The target is a cupin from the PVC group, with the sequence: MSQTYSLIDDAHAQKERFDWGELHWYASGALSAASGLTVGRCILNAKSANPIHYHPNCEEVLHVLSGEIEHYIDGEGWFSMNAGDSITIPVNLKHGARNVGDGDAHLLIAFSSPERQTIGEFE

The starting design is an 88-residue minibinder: QRPLTDEEIERLAERMVAYLEEQGLLNNPRSLQTREEVLEQALDILRRYREMQEAGQAGATYVMASLPYRDDDGNVQARPVFLDLNDK

Backbone model:
């Protein structure tokens, strides 16, 4: 009986670099590592923020692994999240994160699609 | 702001793919997606964006494409590309 699994350490993560930090991907369709999920880690540089955006094809769970962040939810504004906190963000809800600390923030991010889509808005 | 028509979606998706080709991000030995795969992705995300327009919730908008590629060391990375949807 043949079953397929995928084991990826951070050294083999698919890395995506931005001015504000990095995304490290561990599971997705593009990685041939998941048929229903995208999972990664967001690294926010100190005092940096990702742009406000939404995902038209998936829900997101964001869990703070370390650091101090504020999270934006459209209609609600900004609020603090600390290590251990999680938020579930539904499809099409505009959101963002900013690092208010002096070091990198590390966030686990998971999406309910193997092909996460991202649409942003200009500020 | 009126929702995109099917013709506008097709035209915009083709322009997005053409831009990526002009930037050397497709049709080279390091790219890991075909033109056809990226075009289908562009069409799908634009149709979903139209749903936001129809709900009255779309603003001044861009798409972030995450393009996988093979780097000099043979590892698969991704490159973010920001594609302005307000340019018809």
């Amino acid at each position: 009986m043949s079953q397929t699994y995928s084991l990826i350490d951070d050294a083999h993560a698919q890395k995506e670099r931005f001015d504000w930090g990095e995304l490290h991907w561990y599971a997705s369709g593009a990685l041939s590592a998941a048929s229903g999920l995208t999972v990664g880690r967001c690294i926010l540089n100190a005092k940096s923020a990702n742009p406000i955006h939404y995902h038209p094809n998936c829900e997101e769970v964001l869990h703070v692994l370390s650091g101090e962040i504020e999270h934006y939810i459209d209609g609600e504004g900004w609020f603090s999240m600390n290590a251990g906190d999680s938020i579930t963000i539904p499809v099409n809800l505009k959101h963002g994160a900013r690092n208010v600390g002096d070091g990198d923030a590390h966030l686990l991010i998971a999406f309910s699609s193997p092909e996460r889509q991202t649409i942003g808005e200009f500020e | 702001q009126r929702p995109l028509t099917d013709e506008e979606i097709e035209r915009l998706a083709e322009r997005m793919v053409a831009y990526l080709e002009e930037q050397g991000l497709l049709n080279n030995p390091r790219s890991l997606q075909t033109r056809e795969e990226v075009l289908e992705q562009a069409l799908d995300i634009l149709r979903r964006y139209r749903e936001m327009q129809e709900a009255g919730q779309a603003g001044a908008t861009y798409v972030m494409a995450s393009l996988p590629y093979r780097d000099d060391d043979g590892n698969v990375q991704a490159r973010p590309v920001f594609l302005d949807l307000n340019d018809k």

The binder meets the target with a helix and two strands. Its helix 2 lies against target Tyr54, Pro56, Asn57, Gln117 and Ile119. Its strand 1 pairs through backbone hydrogen bonds with target Thr118 and Gly120, while strand 2 pairs with target Lys15 and covers target Glu16 and Phe18. All structures and binding effects described here are computed, not measured. Each mutant is built on, and compared with, the best design so far, called the baseline.

## Mutant 1: Val76Gln

Against the baseline, Val76Gln roughly ties on predicted affinity. The valine, on binder strand 2, only grazes target Ala13, Gln14 and Lys15, whereas glutamine forms a hydrogen bond to target Gln14. That bond may merely repay the cost of drawing an amide out of water. Valine stays.

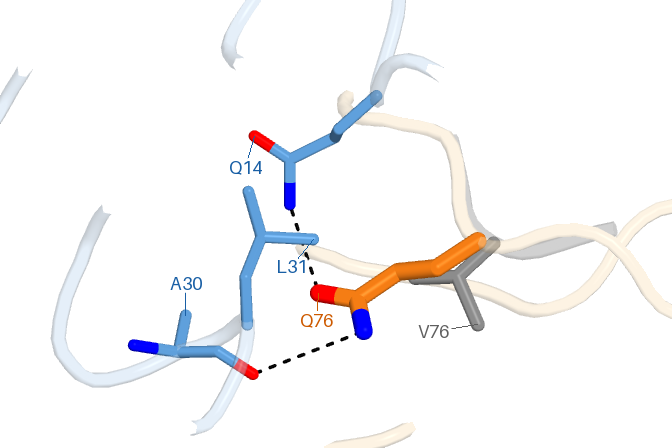
Val76Gln beside target Gln14, Ala30 and Leu31, with the old side chain gray, the new one orange and target residues blue. Only one of the repeated predictions is pictured each time, with dashes for its possible hydrogen bonds; the discussion ignores those that don't recur across predictions.

## Mutant 2: Met64Phe and Pro68His

Met64Phe with Pro68His is flagged for a large predicted loss of affinity. On binder strand 1, Met64 rests against target Phe18 and Thr118, and Pro68 brushes target Gln14. The mutant cannot be placed reliably on the target, so contacts do not show which replacement is responsible. Both are dropped.

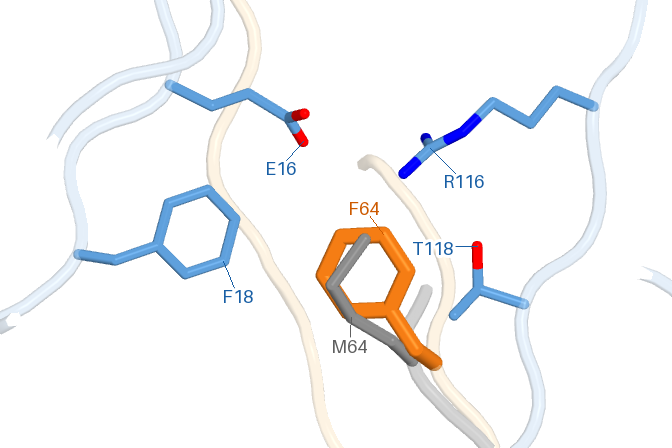
Met64Phe with target Glu16, Phe18, Arg116 and Thr118.

## Mutant 3: Arg48Lys

Modelled in complex with the target, Arg48Lys appears to be a weaker binder. Both side chains reach from binder helix 2 to target Pro56 and Asn57, although binder Ala60 loses its packing against target Phe122. Lysine keeps the positive charge, which suggests that charge alone is insufficient here. Arginine stays.

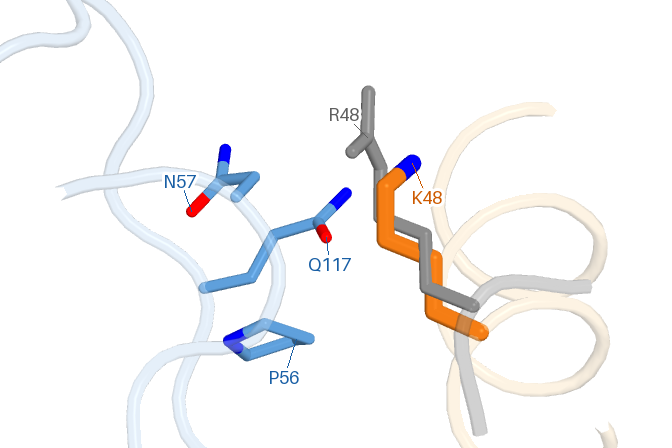
Arg48Lys with target Pro56, Asn57 and Gln117.

## Mutant 4: Asp44Asn

Once Asp44Asn is made, the predicted interaction is severely undermined. Asp44, on binder helix 2, hydrogen-bonds to target Gln117, which asparagine hardly contacts. The nearby binder loop also loses hydrogen bonds to target Lys94, Glu121 and Phe122. A carboxylate is a stronger acceptor than an amide and may anchor this region. Aspartate is retained.

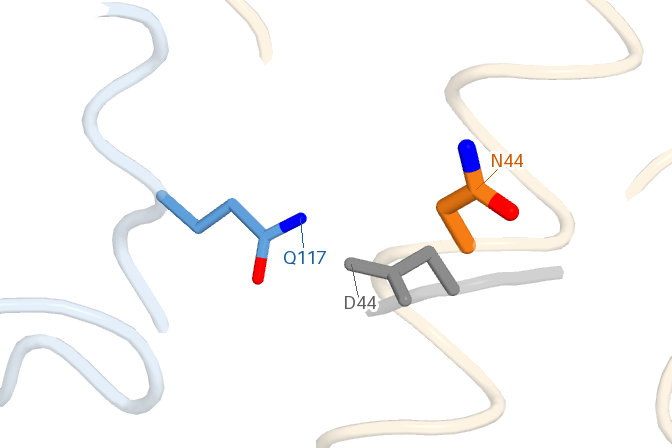
Asp44Asn with target Gln117.

## Mutant 5: Gln77Arg and Arg79Lys

The complex with Gln77Arg and Arg79Lys is predicted to be much less tight than the baseline complex. On binder strand 2, residue 77 switches its hydrogen bond from the backbone of target Lys15 to that of target Ala13, and residue 79 loses a marginal contact with target Glu16. Binder Arg77 also puts positive charge near target Lys15, and binder Ala78 no longer pairs with that lysine. Repulsion is a plausible cause, though neither replacement is isolated. Neither is kept.

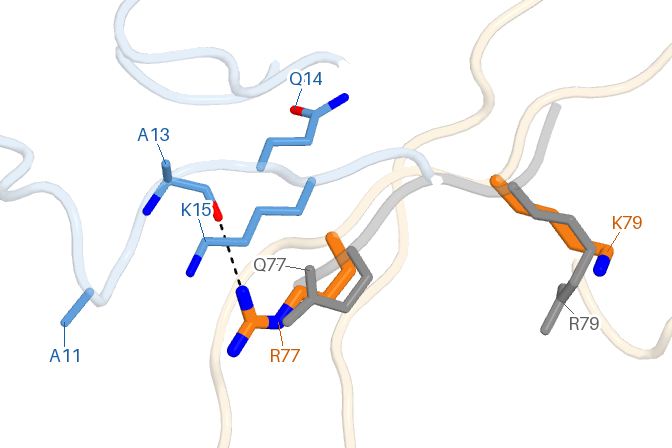
Gln77Arg and Arg79Lys with target Ala11, Ala13, Gln14 and Lys15.

## Mutant 6: Arg48Asn

Carrying Arg48Asn, the binder is expected to bind about as well as the baseline. The shorter side chain still meets target Pro56 and trades packing against target Asn57 for a hydrogen bond to target Gln117, which may compensate. Binder Ala60 again loses its packing against target Phe122, so that loss is unlikely to explain the lysine result. The baseline is unchanged.

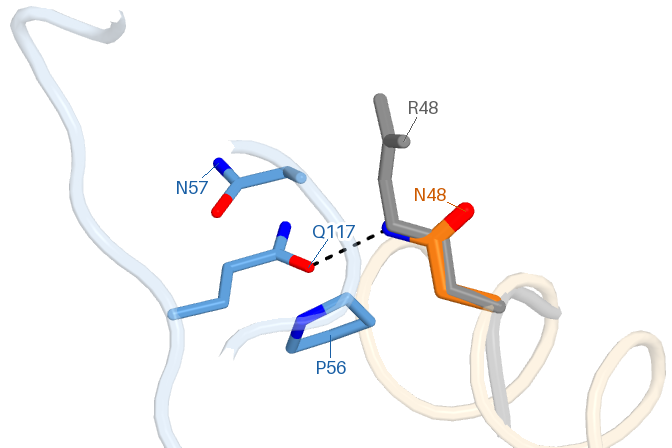
Arg48Asn with target Pro56, Asn57 and Gln117.

## Mutant 7: Ala60Leu

Ala60Leu is about level with the baseline on computed affinity. In this binder loop, either residue lies against target Phe122 and shares a backbone hydrogen bond with it. The larger side chain finds no new partner and is not adopted.

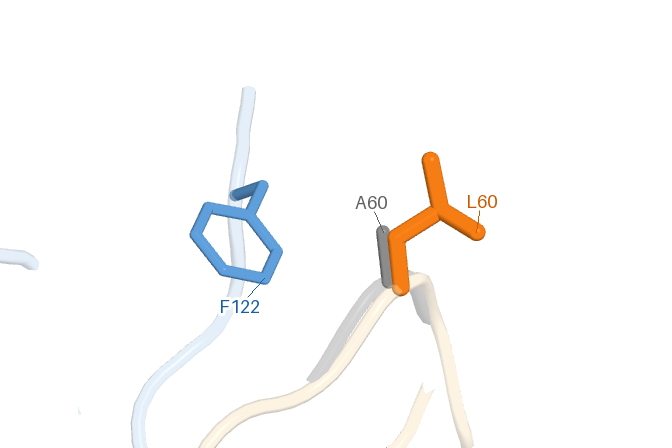
Ala60Leu with target Phe122.

## Mutant 8: Ala78Ser and Phe82Tyr

Ala78Ser with Phe82Tyr registers a predicted gain in affinity. On binder strand 2, serine keeps alanine's backbone pairing with target Lys15 and adds a hydrogen bond to target Gln14. Binder Tyr82 only skims target Phe18, against which the phenylalanine rested.

Nearby, binder Pro68 settles against target Gln14, binder Val76 pairs with target Lys15, and binder Gln77 moves its hydrogen bond to target Arg17, although some loop contacts disappear. A small hydroxyl-bearing side chain plausibly suits this polar strand, but the credit cannot be divided between the replacements. Both enter the baseline.

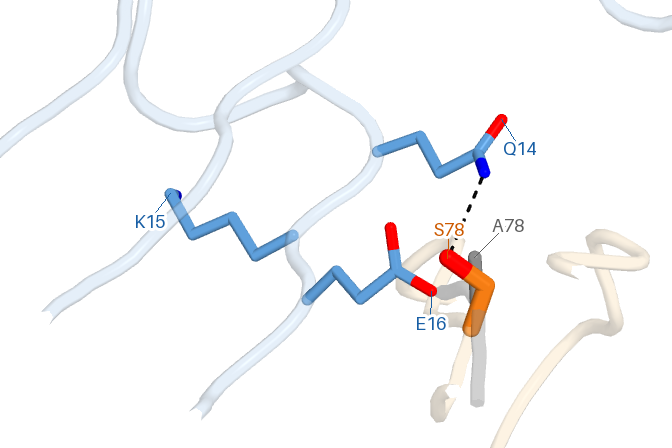
Ala78Ser with target Gln14, Lys15 and Glu16.

## Mutant 9: Ile45Tyr and Arg79Lys

In the modelled complex, Ile45Tyr with Arg79Lys seems to bind more weakly. Ile45, on binder helix 2, fits against target Pro56, Gln117 and Ile119. Tyrosine leaves the proline and hydrogen-bonds to the backbone of target Thr118, while binder Tyr49 comes away from target Ile119. Binder residue 79 remains marginal to target Glu16. The ring may disturb helix packing, although it is not tested alone. Both replacements are discarded.

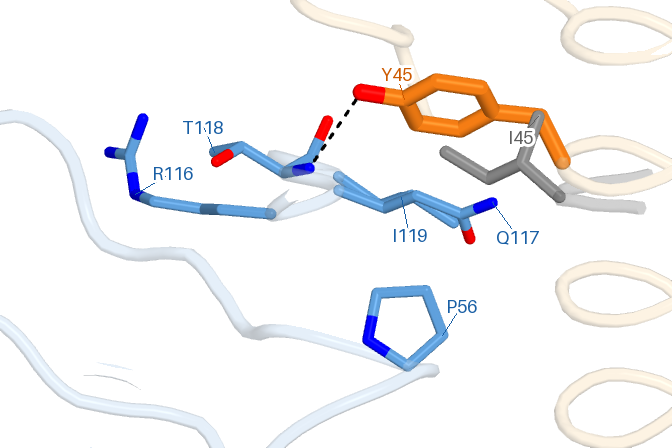
Ile45Tyr with target Pro56, Arg116, Gln117, Thr118 and Ile119.

## Mutant 10: Leu32Glu and Pro68Glu

With Leu32Glu and Pro68Glu in place, the computed interaction is greatly weakened. Binder loop residue 32 loses its light contact with target Ala30. On binder strand 1, Pro68 sits against target Gln14 and Ala30, which glutamate scarcely engages. Carboxylates may be poor partners for the alanine's nonpolar surface, but the two effects are not separated. Neither replacement is kept.

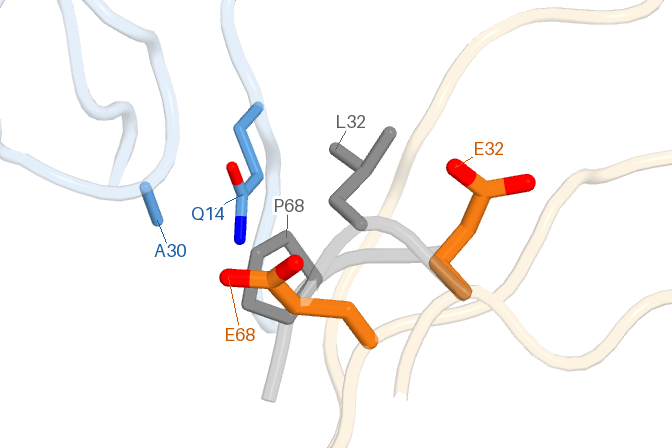
Pro68Glu and Leu32Glu with target Gln14 and Ala30.

## Mutant 11: Arg48Leu

The Arg48Leu mutant is predicted to hold the target far less tightly. In the current baseline, binder Arg48 lies along target Pro56 and Asn57 and hydrogen-bonds to the proline's backbone. Leucine cannot make that bond and rests against target Pro56 and Gln117, while binder Asp44 loses its bond to that glutamine. These polar losses probably contribute, and arginine stays.

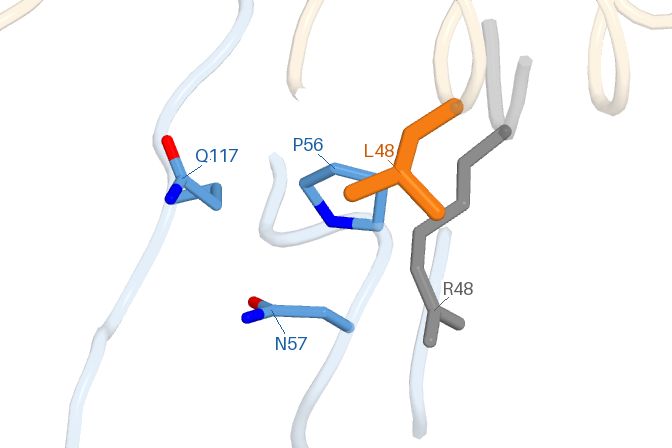
Arg48Leu with target Pro56, Asn57 and Gln117.

## Mutant 12: Arg48Tyr

Carrying Arg48Tyr, the design is expected to be a much weaker binder. Tyrosine covers target Pro56, Asn57 and Gln117 without replacing arginine's hydrogen bond, and the bond from binder Asp44 to target Gln117 again disappears. Like leucine, the ring may crowd a glutamine better served by polar partners. It is not adopted.

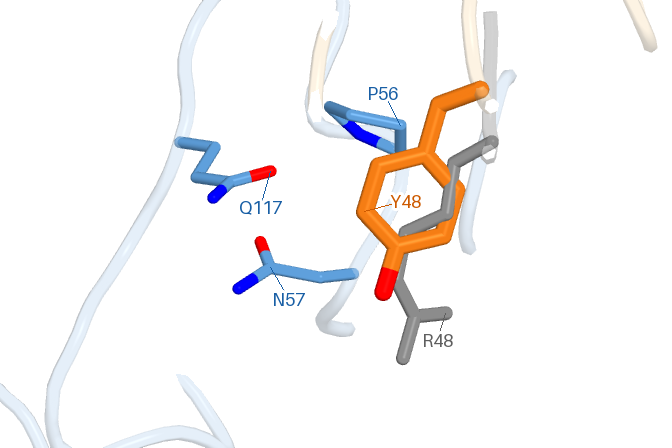
Arg48Tyr with target Pro56, Asn57 and Gln117.

## Mutant 13: Ser78Gln

Against the baseline, Ser78Gln loses on predicted affinity. Glutamine preserves the hydrogen bonds to target Gln14 and Lys15, but its packing moves from target Gln14 to Glu16, and binder Pro68 and Val76 lose contacts. The longer side chain may fit less well where the strands meet. Serine stays.

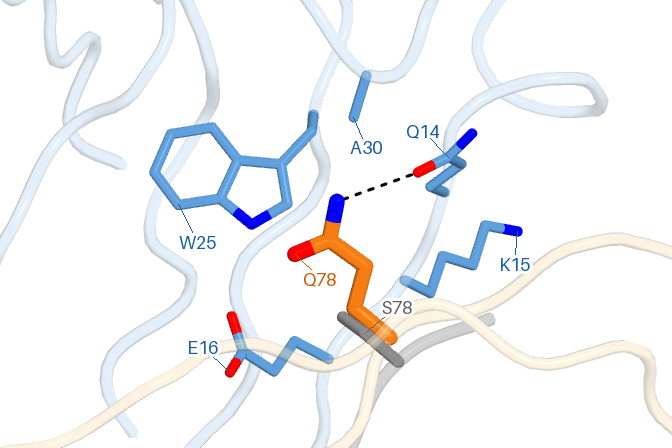
Ser78Gln with target Gln14, Lys15, Glu16, Trp25 and Ala30.

## Mutant 14: Tyr62Leu

Tyr62Leu is flagged for a predicted loss of affinity. Tyr62, on binder strand 1, spreads across target Gly120, Glu121 and Phe122. Leucine retains the backbone bond to the glycine but packs only against the phenylalanine. A flat ring probably covers this stretch better than a branched chain, and the baseline stands.

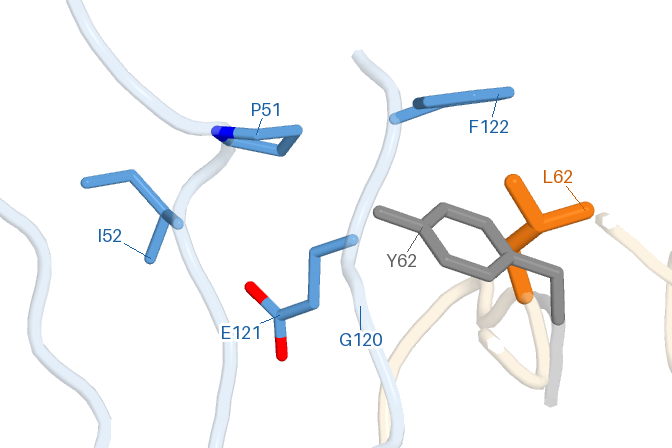
Tyr62Leu with target Pro51, Ile52, Gly120, Glu121 and Phe122.

## Mutant 15: Tyr62Gly and Ser78Gln

Modelled with the target, Tyr62Gly plus Ser78Gln appears to bind far more weakly. The binder shifts: its Gly62 loses the ring's packing and pairs with target Phe122 instead of Gly120, and its Gln78 gives up the bonds to target Gln14 and Lys15. Binder Met64 also leaves target Phe18 and Thr118. Ser78Gln alone costs less, suggesting that removing the ring adds to the damage. Both are dropped.

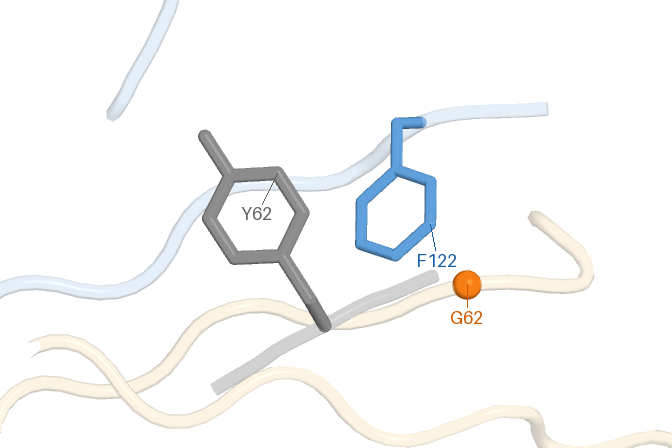
Tyr62Gly with target Phe122, the old binder superimposed on the new pose.

## Mutant 16: Met64Phe

Once Met64Phe is made on its own, the predicted interaction is sharply weakened. Phenylalanine keeps methionine's contacts with target Phe18 and Thr118, including the backbone bond, and adds target Glu16. Binder Pro68, Val76 and Gln77 lose contacts while others form, so the contacts give no clear explanation. A rigid ring may fit less comfortably than flexible methionine, which is retained.

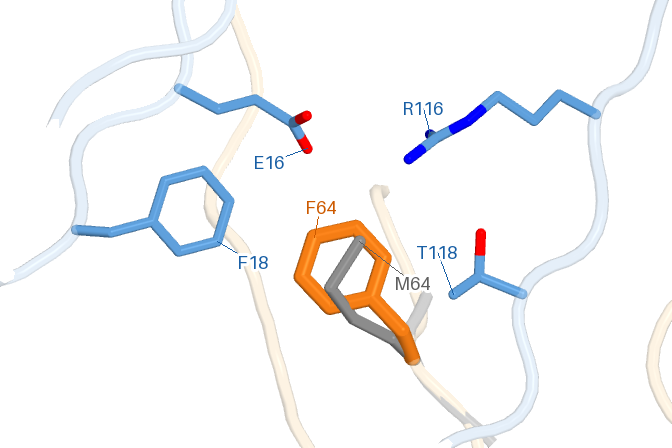
Met64Phe with target Glu16, Phe18, Arg116 and Thr118.

## Mutant 17: Tyr62Phe

The Tyr62Phe complex is predicted to be tighter than the baseline complex. The ring still covers target Gly120, Glu121 and Phe122, the backbone bond persists, and target Pro51 becomes an additional partner. Removing the hydroxyl probably lets the ring settle against this nonpolar residue. Binder Pro68, Val76 and Gln77 lose the same contacts as with Met64Phe, so those appear dispensable. Tyr62Phe joins the baseline.

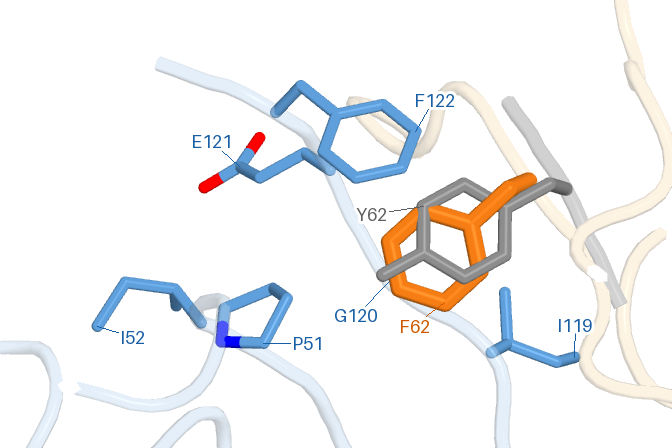
Tyr62Phe with target Pro51, Ile52, Ile119, Gly120, Glu121 and Phe122.

## Mutant 18: Tyr49Arg and Ser78Phe

Carrying Tyr49Arg and Ser78Phe, the binder is expected to bind much more weakly. In the baseline, Tyr49 on binder helix 2 lies against target Ile119, and binder Ser78 hydrogen-bonds to target Gln14 and Glu16. No dependable arrangement emerges for the mutant. Charge beside the isoleucine or bulk in place of the serine could be responsible, but neither is established. Both replacements are discarded.

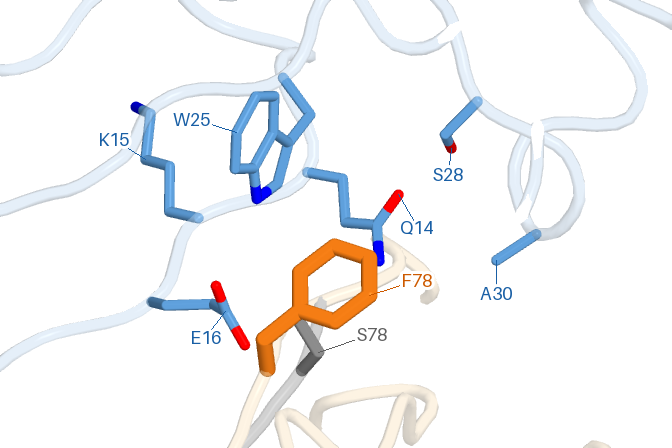
Ser78Phe with target Gln14, Lys15, Glu16, Trp25, Ser28 and Ala30, the mutant superimposed on the earlier design's pose.

## Final design

The best design combines Tyr62Phe, Ala78Ser and Phe82Tyr. It is predicted to bind better than the starting design, and its interface is modelled with confidence.

Its sequence is: QRPLTDEEIERLAERMVAYLEEQGLLNNPRSLQTREEVLEQALDILRRYREMQEAGQAGATFVMASLPYRDDDGNVQSRPVYLDLNDK

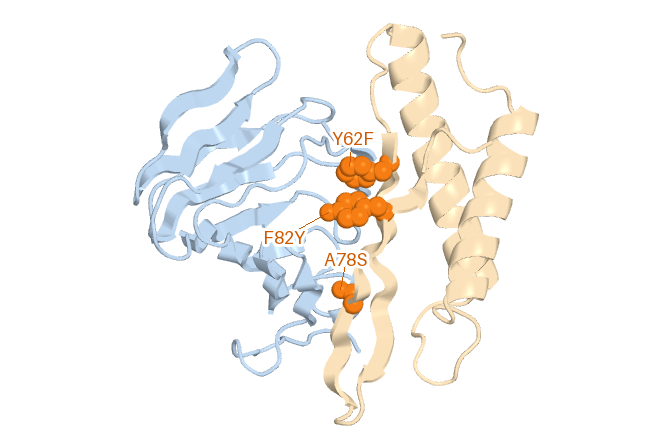
The whole final complex, with the target pale blue, the binder pale orange and side chains that differ from the start as orange spheres.

## What the target favors

The predictions favor a binder whose strands pair with the backbone of target Lys15, Thr118 and Gly120. Binder position 62 does best with phenylalanine, which spans target Pro51 and Gly120 to Phe122; tyrosine is less good and leucine poorer still. At binder position 64, against target Phe18 and Thr118, methionine is strongly preferred to phenylalanine. Binder position 78 favors small, polar serine over glutamine beside target Gln14 and Glu16, although its gain over alanine is seen only together with binder Tyr82.

On the binder's helix, the predictions favor aspartate at 44 to accept a hydrogen bond from target Gln117, and arginine or asparagine at 48 beside target Pro56. Lysine is poorer there, and leucine and tyrosine are much poorer. Binder Ile45 and Tyr49 appear worth keeping against target Ile119, on the evidence of double mutants only. With the same caveat, the predictions discourage positive charge near target Lys15 and acidic side chains near target Ala30. Extra bulk at binder position 60 or an extra hydrogen bond at 76 brings no predicted benefit.